# Changes to a nanobody at its interface with a GIY-YIG nuclease family protein

The nanobody covered a helical face of its target, a GIY-YIG nuclease family protein from Bacteroidota, together with a neighbouring strand and loop. Along the helix, leucines and an alanine formed a nonpolar patch with glutamates at either end. The strand offered another leucine and polar groups for hydrogen bonding.

Target sequence: MKTKKELKDQYKQMEFPMGVFQVKCTVNEKVLVDNSVDIESKWNRHRMELKFGNHKNKDLQSDWNNYGEDKFVVETLSVLKKSEEENVNYNKELKALQNLIIEERKIENTY

Starting nanobody (VHH, 113 residues): DVQLQASGGGSVQAGGSLRLSCVASQNVQSFSVLGWYRQVPGSQRERVALIIKDITQYAGSVEGRFTISRDNAKNSIYLQMNNLKPEDSAVYYCRAKSDGSYWGQGTQVTVSS

Structure prediction before any mutation:
């Protein structure tokens, strides 16, 4: 049985998941691996940039334009639990985790 | 050149406990990632537990049963393994990573039912 603290932490993770994710083109299996303290928000930002044609990754933008949004999916690769402390910067930890995931899964077909 | 020496493996019955140790030849504080991985024959080495700076992460299959820790004074990392199951049987490897990655030689854990 989980404690009140453990349940509260689990709820935070469900509402605002933090971790490493990828945007995958289902046509060619190419991926953009990224990280965020809020995966859902970061994916929405990618999606808006792609819809407006101003995404910085030109290969991803080209495939998005050619194949359409329906051919792209987002997948969470690993979750990193937030600490109890507020206003903690997780950038280095998220980047380190991202590099480990790329190594472990041998992710090579990337945008 | 960094060397890691893993120890503490052995045979135990299901439900038992073991504590793995890994001693580094350099200051463990100098690494951004410290961790334990495990491998069974015919499978890829899988991540078990990490310390990423001060944040720990565990594989779902061991969460609540295993605890990774660090002792900077002894240049060591540990894996406390409780409530062991036969599926935990594997060779366990410690790892220290910064720009490069360094691995221990492995220590065998065997859990019998």
């Amino acid at each position: 049985m989980k404690t009140k603290k453990e349940l509260k932490d689990q709820y935070k993770q469900m509402e605002f998941p933090m971790g490493v994710f990828q945007v995958k083109c289902t046509v060619n299996e190419k991926v953009l691996v990224d990280n965020s303290v809020d995966i859902e928000s970061k994916w929405n930002r990618h999606r808006m940039e792609l819809k407006f044609g101003n995404h910085k990754n030109k290969d991803l933008q080209s495939d998005w334009n050619n194949y359409g949004e329906d051919k792209f999916v987002v997948e969470t690769l690993s979750v990193l639990k937030k600490s109890e402390e507020e206003n903690v910067n997780y950038n280095k930890e998220l980047k380190a985790l991202q590099n480990l995931i790329i190594e472990e899964r041998k992710i090579e077909n990337t945008y | 050149d960094v060397q890691l020496q893993a120890s503490g493996g052995g045979s135990v019955q299901a439900g038992g406990s073991l504590r793995l140790s890994c001693v580094a030849s350099q200051n463990v504080q100098s690494f951004s990632v410290l961790g334990w991985y495990r491998q069974v024959p015919g499978s890829q080495r899988e991540r078990v537990a990490l310390i990423i700076k001060d944040i720990t992460q565990y594989a779902g299959s061991v969460e609540g049963r295993f605890t990774i820790s660090r002792d900077n004074a002894k240049n060591s990392i540990y894996l406390q393994m409780n409530n062991l199951k036969p599926e935990d049987s594997a060779v366990y490897y410690c790892r220290a990573k910064s720009d490069g990655s360094y691995w221990g030689q492995g220590t065998q854990v065997t859990v019998s039912s």

All structures and binding outcomes here were computed predictions, not measurements. Numbering runs sequentially along each chain rather than by an antibody scheme, and "the incumbent" means the best design at the time, on which each variant was built.

In the starting model, the binder's CDR2 lay against target Leu80, Tyr90, Glu93 and Leu97, while CDR1 and CDR3 met at target Leu100. Binder Arg47, Glu63 and Arg95 formed salt bridges with target Glu104, Lys81 and Glu103, respectively.

## Variant 1: Leu50→Val/Gln57→Thr/Arg95→Tyr/Lys97→Trp

When the binder carried Leu50→Val/Gln57→Thr/Arg95→Tyr/Lys97→Trp, its predicted affinity fell. In the incumbent's CDR2, Leu50 had grazed target Leu100, and Gln57 had hydrogen-bonded to target Ser78 and the Val79 backbone. In CDR3, Arg95 had paired with target Glu103 and Lys97 had rested on Leu100. The variant could not be placed reliably on the target, so no new contacts explained the loss. The starting design stayed.

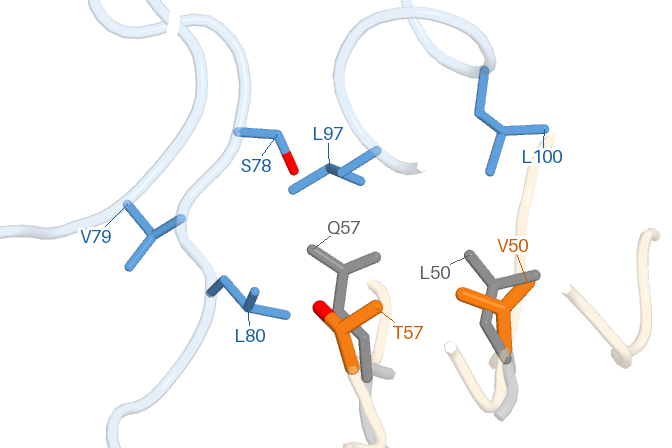
Binder Gln57→Thr and Leu50→Val near target Ser78, Val79 and Leu100, with old side chains gray, new ones orange and target residues blue. Only one of the repeated predictions is pictured each time, with dashes for its possible hydrogen bonds; the text counts only contacts that most of the models share.

## Variant 2: Ile55→Val

Relative to the incumbent, Ile55→Val made an about equivalent binder in the prediction. Both side chains at this CDR2 position lay against target Leu80, Tyr90 and Glu93. Valine is a carbon smaller but still branched and nonpolar, which apparently sufficed here. The change was not kept.

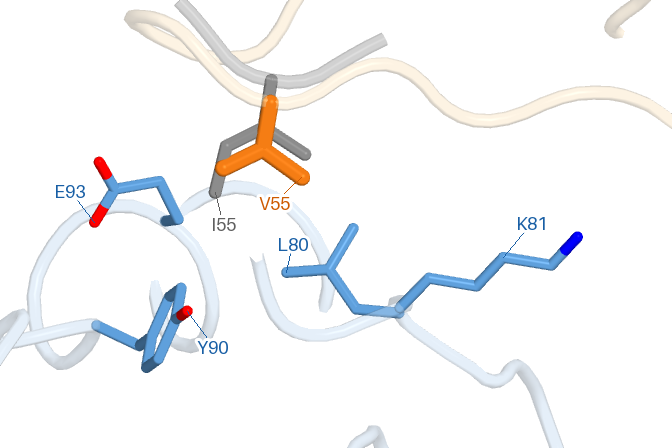
Binder Ile55→Val with target Leu80, Tyr90 and Glu93.

## Variant 3: Leu50→Phe/Ile52→Arg/Lys53→Arg/Arg95→Lys

Leu50→Phe/Ile52→Arg/Lys53→Arg/Arg95→Lys left the nanobody a far weaker predicted binder and was discarded. In CDR2, Ile52 had contacted target Glu93 and Leu97, and Lys53 had leaned on Glu93. No dependable bound arrangement emerged afterward. Putting arginine's charge beside a leucine may have been costly, but that could not be separated from the added bulk at binder position 50 or the exchanges between lysine and arginine.

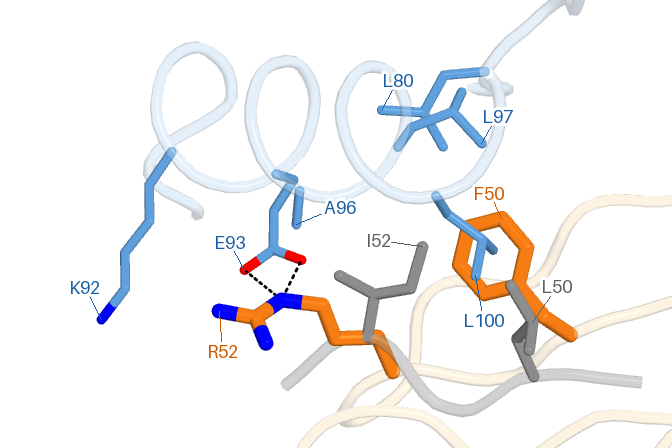
Binder Ile52→Arg and Leu50→Phe with target Glu93, Leu97 and Leu100.

## Variant 4: Arg95→Tyr

With Arg95→Tyr alone, computed affinity held roughly steady. This CDR3 position gave up its salt bridge to target Glu103, and the tyrosine settled against Leu100. Binder Lys97 and Ser101 picked up Glu103 through a salt bridge and a hydrogen bond, while binder Tyr37 reached target Glu104 and binder Val33 left Leu100. The gains seemed to offset the losses, suggesting that the arginine was replaceable. The incumbent was unchanged.

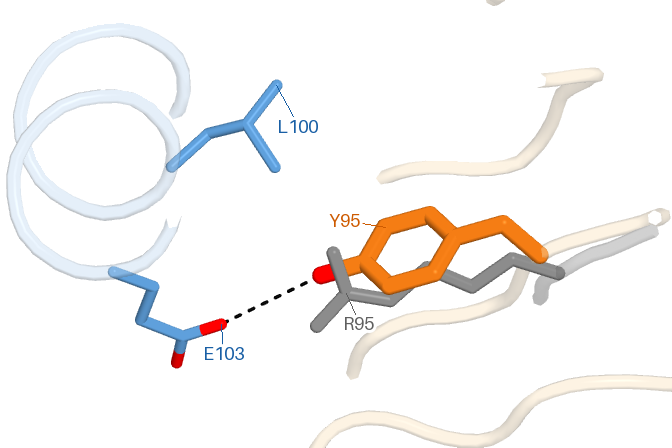
Binder Arg95→Tyr with target Leu100 and Glu103.

## Variant 5: Ile52→Ala/Ile55→Ala/Arg95→Ser/Lys97→Arg

Compared with the incumbent, Ile52→Ala/Ile55→Ala/Arg95→Ser/Lys97→Arg made a much poorer predicted binder. Between them, the CDR2 isoleucines had covered target Leu80, Tyr90, Glu93 and Leu97. Alanines offer far less nonpolar surface, and serine cannot form the salt bridge that binder Arg95 had made. Either loss might have mattered, but the variant's placement was too uncertain to tell. It was set aside.

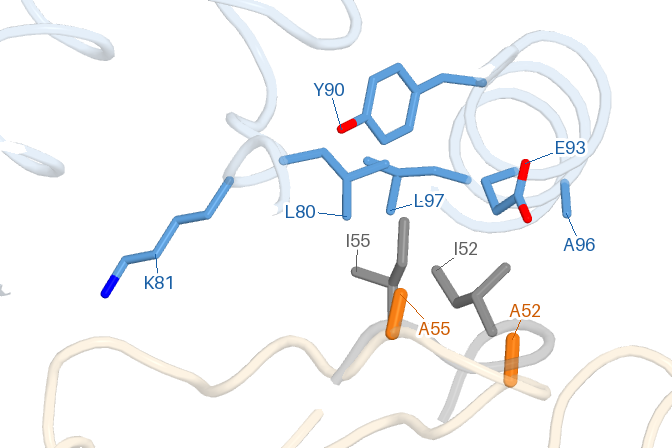
Binder Ile55→Ala and Ile52→Ala, laid onto the incumbent's pose, with target Leu80, Tyr90, Glu93 and Leu97.

## Variant 6: Asp54→Thr

Asp54→Thr left the nanobody a stronger predicted binder. The CDR2 aspartate had made no lasting contact, whereas threonine hydrogen-bonded to target Glu93 through both backbone and side chain. Replacing a negative charge with a hydroxyl donor plausibly let the loop settle against that glutamate.

Nearby, binder Lys53 gained contact with target Ala96, and binder Ile55 with target Ser83 and Val88. Binder Ile52 lost contact with target Glu93, and binder Gln57 lost its bond to Ser78. This variant became the incumbent.

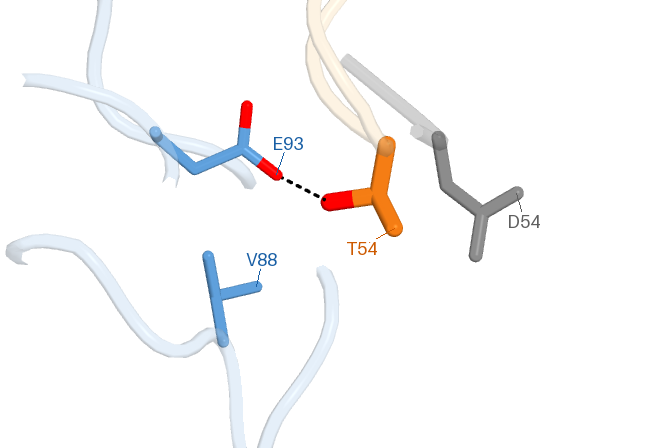
Binder Asp54→Thr with target Val88 and Glu93.

## Variant 7: Ile52→Lys

When the binder carried Ile52→Lys, its modelled affinity fell sharply. In the new incumbent, this CDR2 isoleucine sat on target Ala96 and Leu97, and with lysine there was no trustworthy complex to inspect. Neither target side chain can compensate a buried charge, so the position probably needed a nonpolar residue despite the glutamate nearby. Isoleucine was retained.

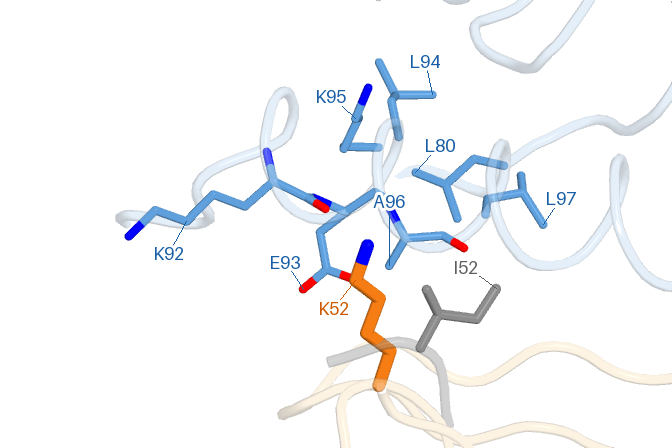
Binder Ile52→Lys, laid onto the incumbent's pose, with target Glu93, Ala96 and Leu97.

## Variant 8: Thr54→Gly

Relative to the incumbent, Thr54→Gly made a far poorer binder by prediction. Glycine kept no stable contact, and the position's hydrogen bonds to target Glu93 vanished. The neighbouring contacts with target Ala96, Ser83 and Val88 that had arrived with threonine also went, although binder Ile52 regained Glu93. Glycine is uncharged too, so threonine's benefit likely involved its hydroxyl or its restraint of the loop, beyond charge removal. Thr54 stayed.

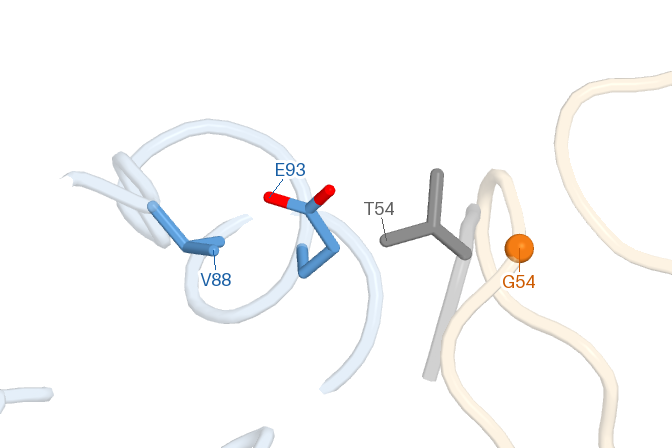
Binder Thr54→Gly with target Val88 and Glu93.

## Variant 9: Val33→Ile/Ile52→Leu/Lys97→Phe/Gly100→Lys

Val33→Ile/Ile52→Leu/Lys97→Phe/Gly100→Lys left the nanobody a stronger binder in the model. In CDR1, Ile33 kept valine's contact with target Leu100 and extended to Ala96. In CDR3, Phe97 lost lysine's salt bridge to target Glu103 but lay across Asn99, Leu100 and Glu103. Binder Leu52 contacted target Glu93 instead of Ala96 and Leu97, and binder Lys100 just brushed Glu103, where glycine had held no contact.

Elsewhere, binder Lys53 and Gln57 gained hydrogen bonds to target Glu93 and Ser78, and binder Arg95 reached Leu100. Lys53 left target Ala96, and binder Ile55 left Ser83 and Val88. Fuller nonpolar coverage of the helix may have driven the gain, though no change was isolated. All four were carried forward.

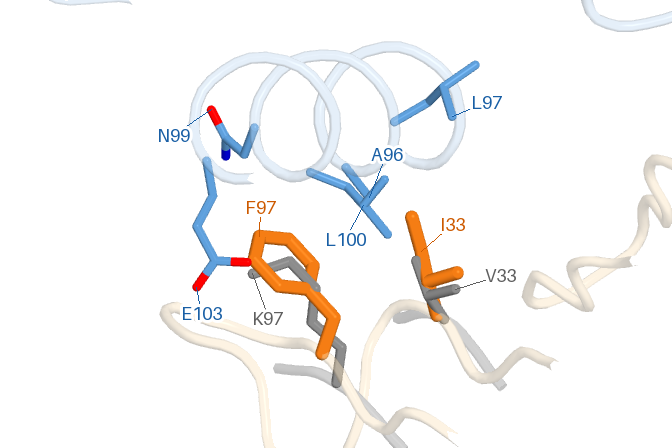
Binder Lys97→Phe and Val33→Ile with target Ala96, Asn99, Leu100 and Glu103.

## Variant 10: Ser32→Asp

With Ser32→Asp in the binder, predicted affinity stayed about level. The CDR1 serine had only skimmed target Ala96, and aspartate sat more fully against it. An alanine methyl offers a carboxylate no polar partner, which may be why closer contact brought no benefit. The change was not adopted.

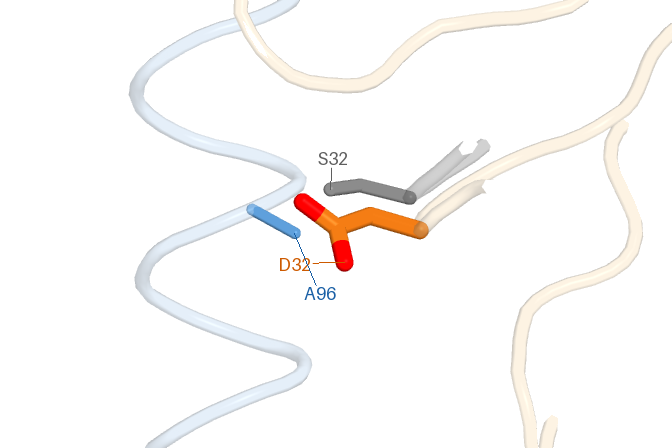
Binder Ser32→Asp with target Ala96.

## Variant 11: Ser32→Ala

Against the same incumbent, Ser32→Ala made an essentially equivalent predicted binder. Like serine, alanine made only glancing contact with target Ala96, suggesting that the hydroxyl contributed little at this edge of the interface. Serine remained.

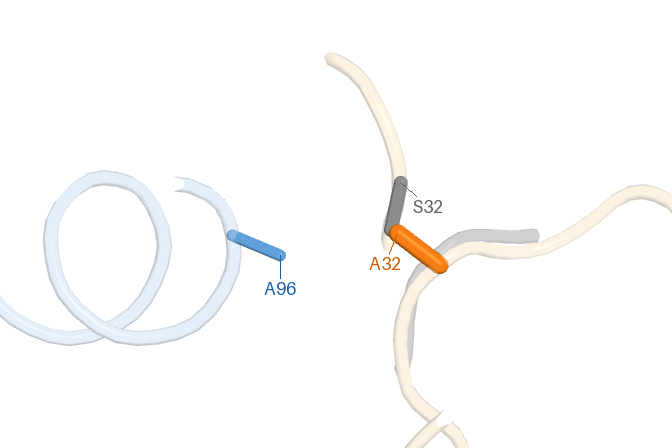
Binder Ser32→Ala with target Ala96.

## Variant 12: Ser32→Tyr/Lys53→His/Ile55→Val/Lys100→Tyr

Ser32→Tyr/Lys53→His/Ile55→Val/Lys100→Tyr left the nanobody a weaker predicted binder and was dropped. The tyrosines hardly reached target Ala96 and Glu103, like the residues they replaced. Binder His53 preserved the contacts with target Glu93 and added Lys92. Binder Val55 still touched target Leu80 and Glu93, but traded Tyr90 for Ser83 and lost the backbone hydrogen bond to Glu93.

That bond, or the removal of lysines near an acidic surface, might account for the decline. Valine alone had been neutral in the starting design, so it could not simply be blamed.

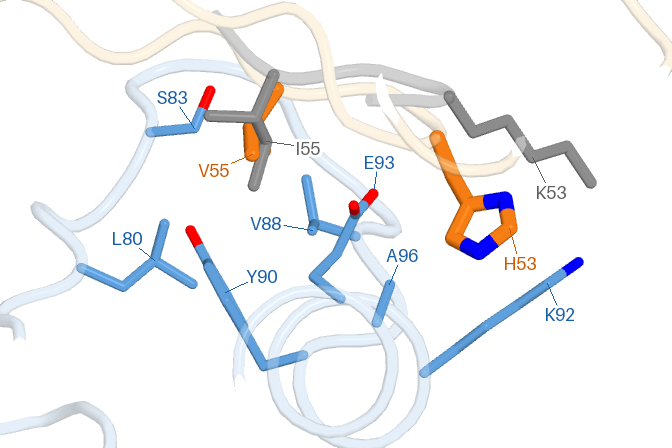
Binder Ile55→Val and Lys53→His with target Leu80, Ser83, Tyr90, Lys92 and Glu93.

## Variant 13: Ser32→Arg/Ile33→Leu/Leu52→Phe/Lys53→Asn

When the binder carried Ser32→Arg/Ile33→Leu/Leu52→Phe/Lys53→Asn, its computed affinity dropped steeply. Binder Arg32 brought a positive charge close to target Lys92. Binder Leu33 kept isoleucine's partners and Phe52 spread from target Glu93 onto Leu80 and Leu97, but Asn53 lost hold of the target. The hydrogen bonds from binder Thr54 to Glu93 disappeared, as did the backbone bond from binder Ser101 to Glu103. Charge repulsion and a disturbed CDR2 could both have outweighed the extra packing. The incumbent stood.

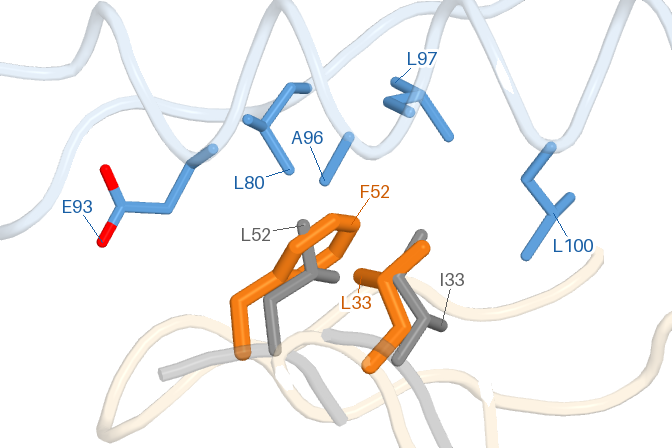
Binder Ile33→Leu and Leu52→Phe with target Leu80, Glu93, Ala96, Leu97 and Leu100.

## Variant 14: Ile33→Leu

Relative to the incumbent, Ile33→Leu alone made a poorer predicted binder. Either isomer touched target Ala96 and Leu100, and binder Tyr37 and Leu50 even gained packing against target Glu104 and Leu100. The contacts did not explain the loss; isoleucine's branching may simply have fitted better. The drop was smaller than in the previous variant, implying that the other changes there added harm. Ile33 was kept.

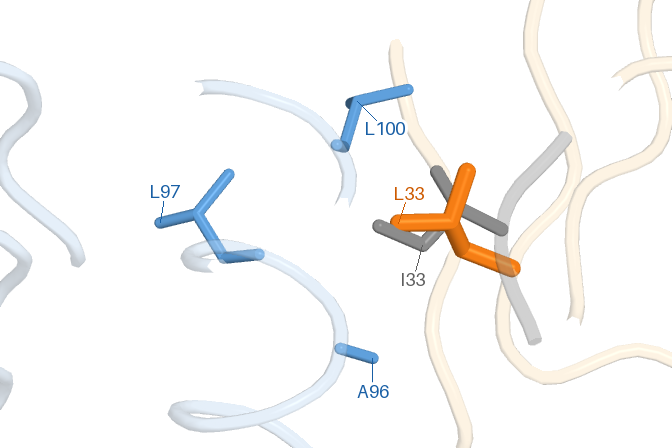
Binder Ile33→Leu with target Ala96, Leu97 and Leu100.

## Variant 15: Arg95→Leu

Arg95→Leu left the nanobody a stronger binder by prediction. The CDR3 arginine had touched target Leu100 and formed salt bridges with Glu103 and Glu104, whereas leucine kept only the Leu100 contact. Binder Leu50 also closed onto Leu100, while binder Phe97 left Glu103.

Exposed salt bridges often yield little net energy because their charges must shed water, and a compact aliphatic side chain may have better completed the nonpolar cluster. The bulkier tyrosine had only broken even here, though in an earlier background. Leu95 entered the incumbent.

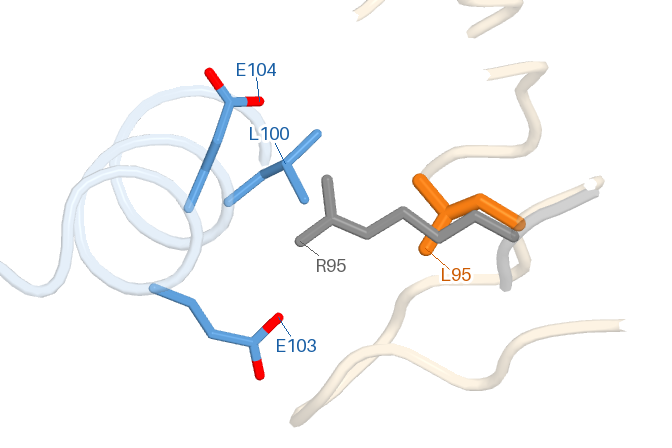
Binder Arg95→Leu with target Leu100, Glu103 and Glu104.

## Variant 16: Ile55→Asp/Gln57→Ser/Phe97→Trp/Ser101→Leu

With Ile55→Asp/Gln57→Ser/Phe97→Trp/Ser101→Leu, the binder's expected affinity fell a long way. In CDR2, Ile55 had lain on target Leu80 and Glu93, and Gln57 had bonded to the strand. In CDR3, Phe97 had covered target Asn99 and Leu100, and Ser101 had hydrogen-bonded to Glu103. The variant found no convincing placement. An aspartate beside Glu93, a shorter reach to the strand, a larger ring and a missing hydroxyl were all possible causes. None of the changes was kept.

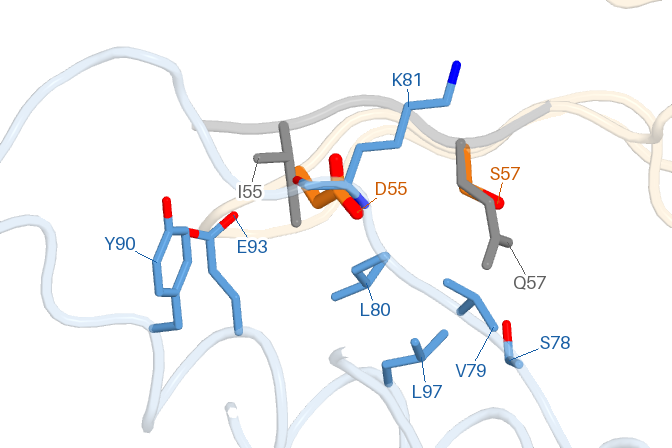
Binder Ile55→Asp and Gln57→Ser, laid onto the incumbent's pose, with target Ser78, Val79, Leu80 and Glu93.

## Variant 17: Leu50→Val

Compared with the incumbent, Leu50→Val made a poorer binder in the model. The CDR2 leucine had rested against target Leu100, which valine scarcely reached. Along the loop, Thr54 lost its packing on target Glu93, Ile55 its backbone bond to Glu93, and Gln57 its contact with target Leu80. New contacts from binder Ile55 to Val88 and Phe97 to Glu103 apparently did not compensate. Leucine's length probably helped seat the loop, and it was retained.

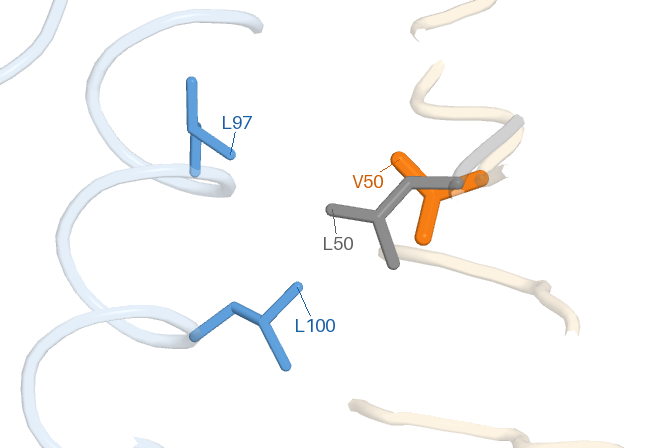
Binder Leu50→Val with target Leu97 and Leu100.

## The resulting design

The best design was variant 15, carrying Val33→Ile/Ile52→Leu/Asp54→Thr/Arg95→Leu/Lys97→Phe/Gly100→Lys. It was predicted to bind far better than the start, and its interface was modelled with confidence.

Final sequence: DVQLQASGGGSVQAGGSLRLSCVASQNVQSFSILGWYRQVPGSQRERVALILKTITQYAGSVEGRFTISRDNAKNSIYLQMNNLKPEDSAVYYCLAFSDKSYWGQGTQVTVSS

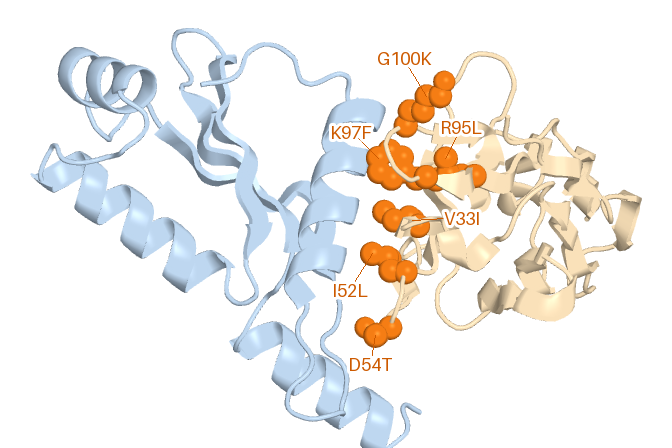
The whole final complex, with the target pale blue, the binder pale orange and side chains that differ from the start as orange spheres.

## What this target wants from a binder

The predictions favored a nonpolar cluster around target Leu100, built from binder Ile33, Leu50, Leu95 and Phe97. Single changes supported isoleucine over leucine at 33, leucine over valine at 50, and leucine over a salt-bridging arginine at 95. Phe97, like Leu52 and Lys100, was supported only as part of a group.

At target Glu93, they favored hydrogen bonds from the backbone of binder residues 53 to 55 and the Thr54 hydroxyl, flanked by aliphatic side chains at 52 and 55. Polar contacts lined the rim, though none was tested alone: binder Gln57 met target Ser78 and Val79, binder Ser101 met Glu103, framework Tyr37 and Arg47 met Glu104, and framework Glu63 met Lys81. Binder position 32 accepted serine, alanine or aspartate about equally.

The predictions argued against lysine at binder position 52 and glycine or aspartate at 54. With less certainty, because the changes came in groups, they also disfavored alanines at 52 and 55, aspartate at 55, and an arginine next to target Lys92.